Tuning a minibinder against a DUF3168 protein

The target was a DUF3168 domain-containing protein from Bacillota.

Target sequence: MNVRERLIAALAPMGLEVRLQGSIAENEPLPESFLTYFIVDSPDGNSYEDGPLVSYIRIQLVLYSTKMSFLNSLPQQIFVACRNAGFIRDSRGRDLGYEGDHYGWSMNFITTERNF

Starting minibinder: SRRAQVNRIRIQFKMQVDLGTGLADNIRELGGAAGPFRRALERVLAAIDRFLEKHRSELSPEDFAEFQARTDRLR

All structures and changes in binding described here were computed, not measured.

The first step combined R10M, Q16E and F37L, and the variant was expected to fall short of the parent sequence in binding. On the binder's first helix, Arg10 had formed a salt bridge with target Glu99, which neutral methionine could not replace. On the second helix, Leu37 kept phenylalanine's contact with target Val40 but lost Arg58. Position 16 stayed peripheral. Either loss might have mattered, and the substitutions were dropped.

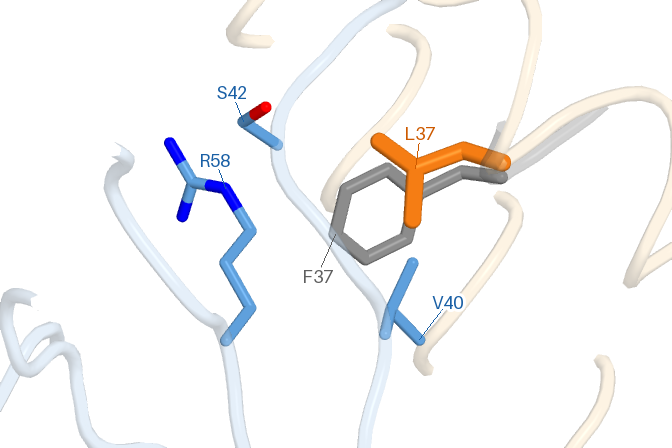
F37L beside target Val40, Ser42 and Arg58, with the old side chain gray, the new one orange and target residues blue. Here and below, any dashes link polar atoms that lie close in one sampled model; the text follows the consensus of the predictions, so the two can differ.

With M15E and A40E, the predicted interaction suffered badly, and no reliable complex emerged. Binder Met15 had rested against target Phe34 and Tyr64, and binder Ala40 against target Phe38. Burying negative charges against these aromatic rings was probably costly, though the two effects could not be separated.

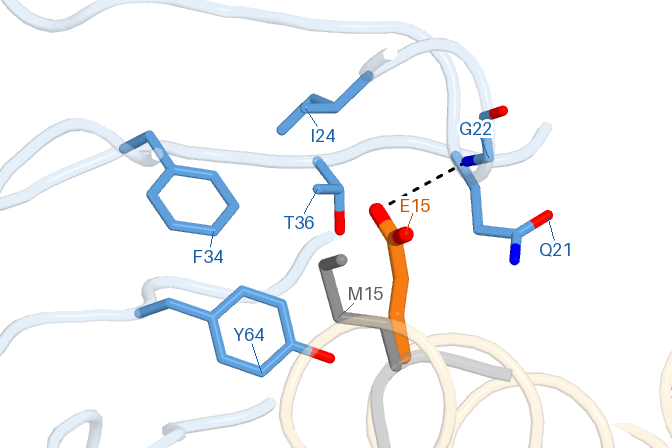
M15E near target Gln21, Phe34 and Tyr64.

Introducing A34G left predicted binding about the same. Neither residue at this second-helix position made a lasting contact with the target, so the lost methyl group had little to disturb. Alanine stayed.

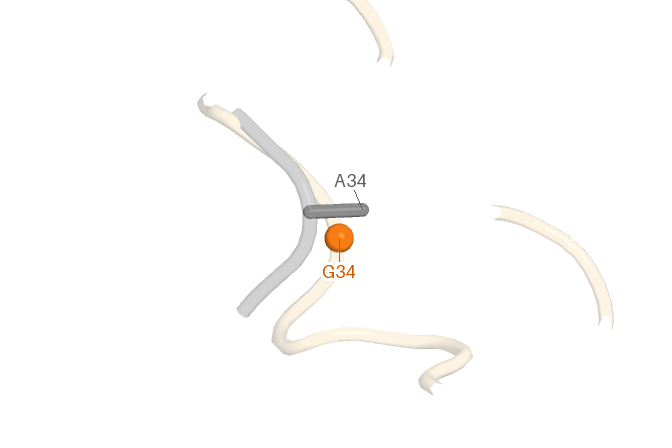
A34G, with no target residue close enough to draw.

Swapping in R8K gave a design expected to bind much like the parent sequence. Arg8, on the first helix, only grazed target Glu26, and lysine kept the charge without finding a steady partner. Arginine was retained.

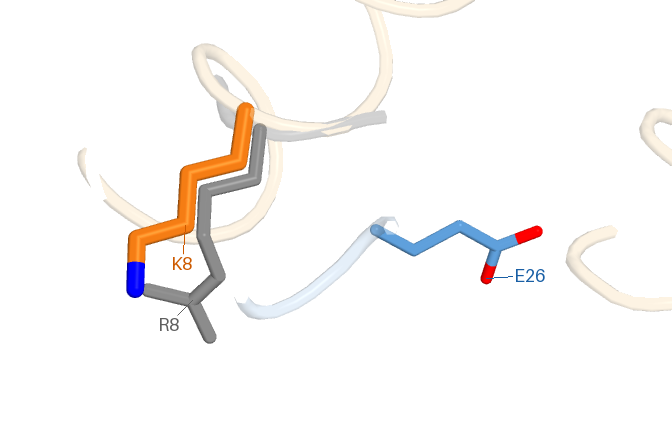
R8K near target Glu26.

The variant carrying Q12L and Q16M was predicted to bind more strongly, and it became the parent sequence. Leu12 still lay against target Glu26 but gave up glutamine's hydrogen bonds to the backbone of Ile24 and Ala25, while Met16 only brushed target Gln21. The likelier benefit was indirect: binder Arg8 now hydrogen-bonded to the backbone of Ala25, Glu26 and Glu28 in that same target loop. Which substitution encouraged this was unclear.

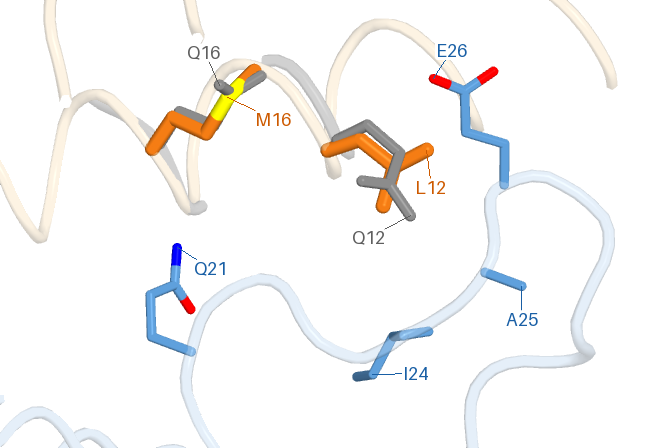
Q12L and Q16M beside target Gln21, Ile24, Ala25 and Glu26.

According to the model, I11F enhanced recognition of the target, and it was carried forward. Isoleucine at this first-helix position had touched target Leu30 and Gly100. Phenylalanine kept both and also reached Phe34, Tyr64 and His102 on the target's strands, suggesting that the larger ring better filled an aromatic patch. Nearby, binder Asn7 gained a hydrogen bond to target Asp101, and binder Lys14 engaged target Tyr64 and the Gly97 backbone.

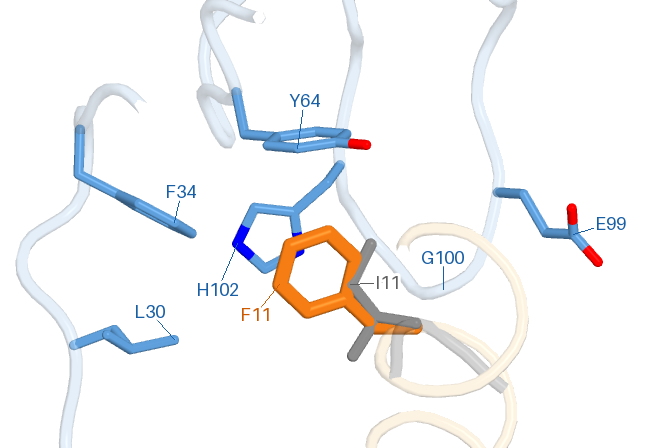
I11F among target Leu30, Phe34, Tyr64, Gly100 and His102.

Given R8S, the design was expected to bind far less well than the parent sequence. Serine barely reached target Glu26, and arginine's hydrogen bonds to the loop backbone disappeared, as did binder Lys14's recently gained contacts. Arginine's length and hydrogen-bond donors seemed important now that it gripped the loop, a role it had lacked when lysine was tolerated. The substitution was discarded.

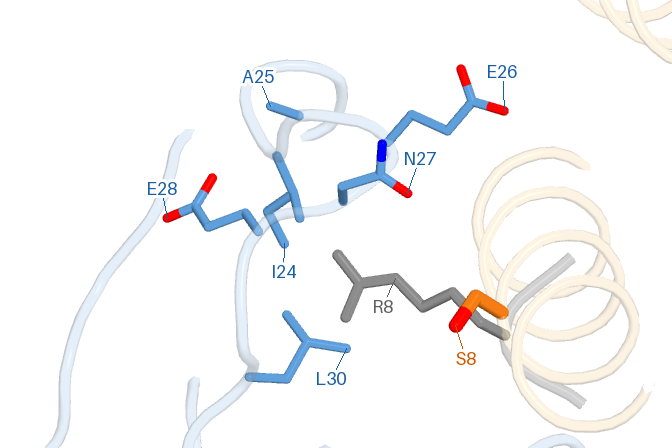
R8S beside the target loop from Ile24 to Leu30.

The next step made R10L, F11Y and D18I, and the modelled interaction deteriorated sharply, leaving no trustworthy pose. Leucine could not reproduce Arg10's salt bridge with target Glu99, nor isoleucine Asp18's hydrogen bond to target Tyr64. Tyrosine added a hydroxyl to a ring that had sat in largely nonpolar surroundings. Any of these could have contributed, and none was kept.

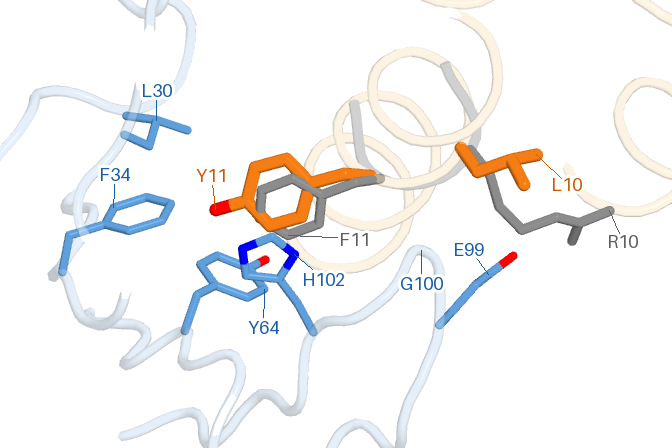
F11Y and R10L on superimposed designs, near target Leu30, Phe34, Tyr64 and Glu99.

Introducing R8H, F11A and L23K greatly lowered predicted binding, so the parent sequence stood. The binder settled in a different pose, with His8 against target Asp44, Tyr48 and Leu53. Ala11 made no steady contact, and Lys23 lost leucine's place on target Phe38. Removing the loop grip and the aromatic anchor together plausibly left too little to hold the original arrangement.

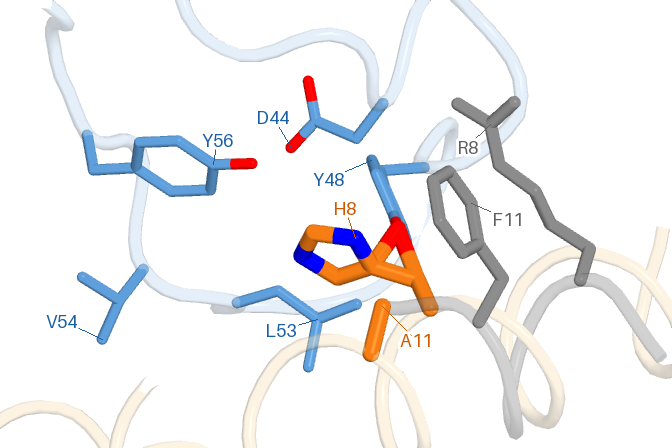
R8H and F11A on superimposed designs, with target Asp44, Tyr48 and Leu53.

Swapping in T21S produced a design predicted to bind about as well as before. Thr21, on the first helix, had no regular partner, and serine only skimmed target Arg94. With little apparently at stake, threonine remained.

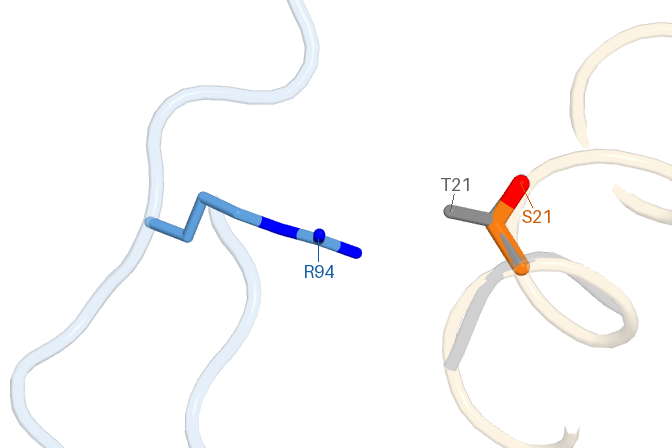
T21S near target Arg94.

The variant with D18V, L19W and P36V was expected to bind about as strongly as the parent sequence, and was not adopted. Val18 traded aspartate's hydrogen bond to target Tyr64 for contact with Val62, while still touching Leu96. Trp19 added target Gly22 to leucine's partners, Gln21 and Phe38, and position 36 shifted from target Pro43 to Val40. Binder Lys14 and Glu29 gained salt bridges, but Lys14 let go of target Tyr64 and Gly97. Gains and losses may have cancelled.

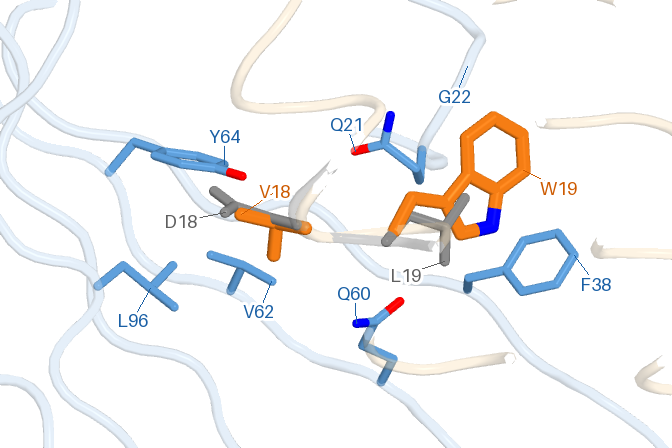
L19W and D18V near target Gln21, Phe38, Val62, Tyr64 and Leu96.

In the model, M15Y, H55Y and R70Y together severely impaired recognition, and they were rejected. Tyr15 reached target Gly22 and Thr36 but lost methionine's contact with Phe34, and neighbouring binder Lys14 came away from target Tyr64. Tyr55 preserved histidine's contacts with target Glu26, while Tyr70, on the third helix, forfeited the salt bridge to target Glu99. A poorly fitting ring at 15 or the missing charge at 70 could have been responsible.

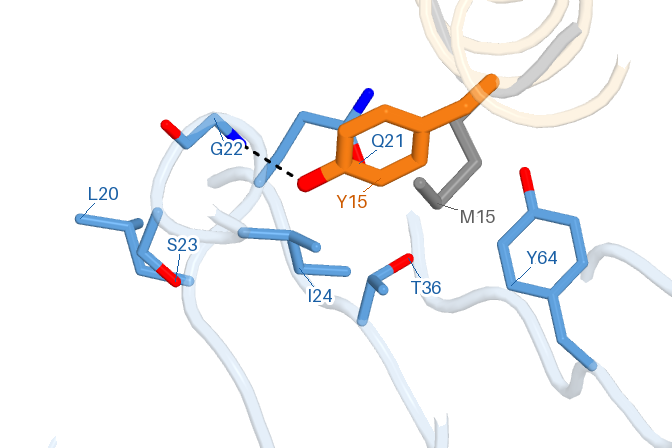
M15Y among target Gln21, Gly22, Ile24, Thr36 and Tyr64.

Given F37M, the design was expected to roughly equal the parent sequence. Methionine lay against target Val40 and Arg58 just as phenylalanine had, suggesting that this spot did not require a ring. Phenylalanine was kept.

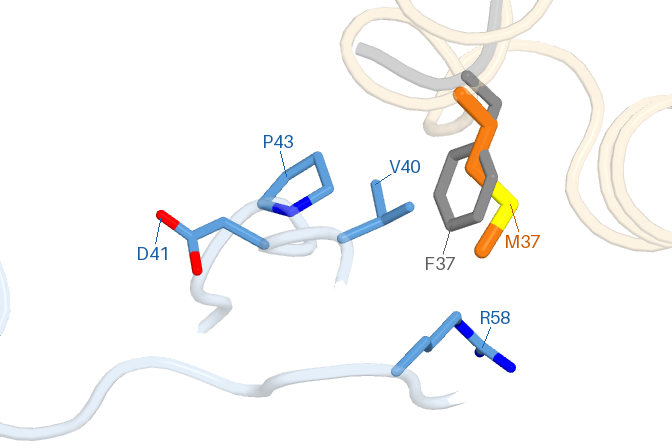
F37M beside target Val40 and Arg58.

With L12Q, G22W and P36A, the predicted interaction benefited, and this variant became the parent sequence. Gly22, on the first helix, had hardly touched target Gln60, whereas tryptophan spread across Val40, Arg58, Ile59, Gln60 and Asn108 on the target's strands. The restored Gln12 hydrogen-bonded to the target's Ile24 backbone while binder Arg8 kept its grip, so that grip did not require Leu12. Ala36 lost proline's contact with target Pro43, and binder Leu23 left target Phe38. Tryptophan's broad footprint was the likeliest source of the gain, although it was never tested alone.

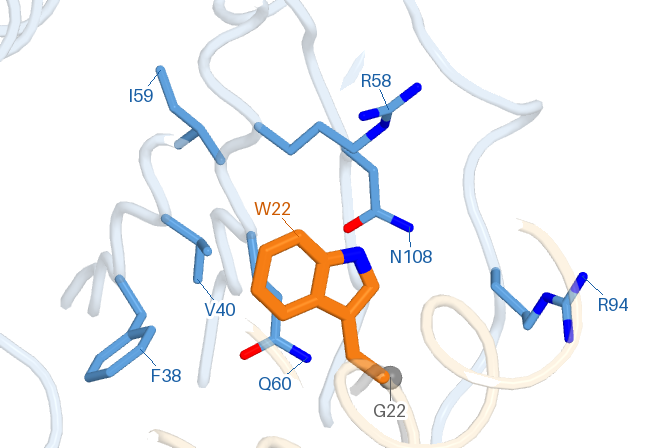
G22W against target Val40, Arg58, Ile59, Gln60 and Asn108.

Introducing F37Q left predicted binding essentially intact. Glutamine stayed on target Val40, lost Arg58, and replaced packing against Ser42 with a hydrogen bond. The site appeared to accept a neutral polar residue too, but with no clear gain, phenylalanine stayed.

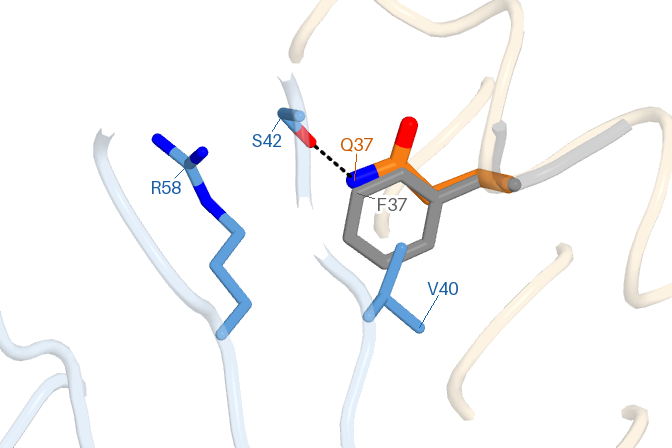
F37Q beside target Val40, Ser42 and Arg58.

Swapping in Q12R and V44N gave a design expected to match the parent sequence, which was retained. Arg12 gave up glutamine's bond to target Ile24 and took over the backbone hydrogen bonds to Ala25, Glu26 and Glu28, which binder Arg8 lost. The loop seemingly had room for one arginine, supplied from either position. Binder position 44 made no steady target contact before or after.

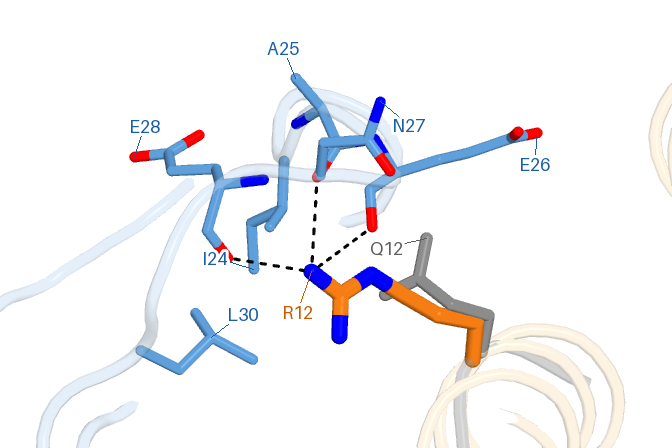
Q12R beside the target loop from Ile24 to Leu30.

The variant combining R8Y, F37R and K54R was predicted to bind far less strongly, and was set aside. Tyr8 abandoned arginine's loop hydrogen bonds and lay against target Ile24, Leu30, Phe34 and Tyr64, overlapping the patch that binder Phe11 had occupied. Arg37 lost phenylalanine's contacts, perhaps repelled by target Arg58, and Arg54 did not keep lysine's salt bridge with target Glu26. The interface appeared to have shifted, with no single substitution clearly responsible.

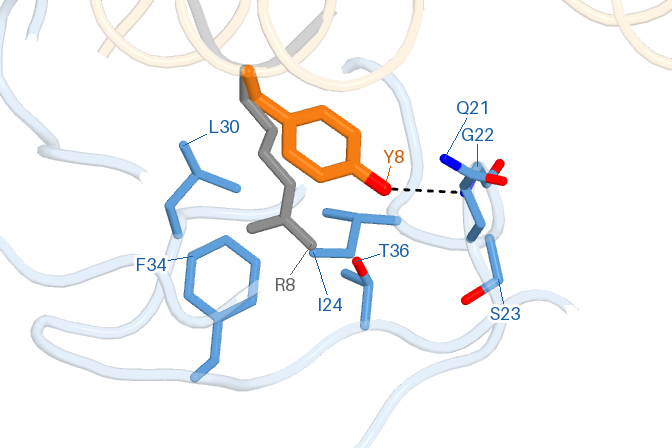
R8Y on superimposed designs, near target Gly22, Ile24, Leu30 and Phe34.

The best design overall came from the L12Q, G22W and P36A step, and was predicted, with a confidently modelled interface, to bind far better than the start. Because position 12 had returned to glutamine, its net substitutions were I11F, Q16M, G22W and P36A.

Final minibinder: SRRAQVNRIRFQFKMMVDLGTWLADNIRELGGAAGAFRRALERVLAAIDRFLEKHRSELSPEDFAEFQARTDRLR

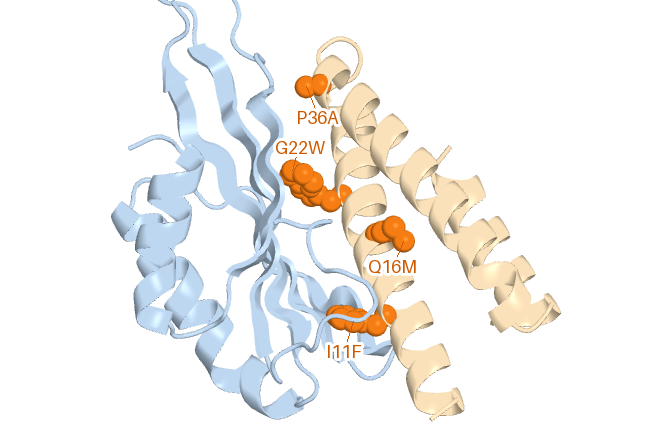
The final complex, with the target pale blue, the binder pale orange and side chains that differ from the start as orange spheres.

The predictions favored a binder whose first helix carried most of the interface. That meant phenylalanine at 11 and methionine at 15 against target Phe34 and Tyr64, leucine at 19 on target Phe38, and probably tryptophan at 22 across the strands around target Arg58 and Gln60. Around this core, they favored an arginine at 8, or alternatively 12, bonding to the target's backbone at Ala25, Glu26 and Glu28. The best design also paired Arg10 and Arg70 with target Glu99, and Lys54 and His55 with target Glu26, though none of these was tested alone.

Binder positions 21, 34 and 44 looked tolerant of the changes tried, and 37 accepted methionine or glutamine. The predictions argued against removing the loop-binding arginine and, less certainly because the substitutions came in groups, against shrinking Phe11, placing charges against the target's aromatic residues, or giving up the salt bridges to target Glu99.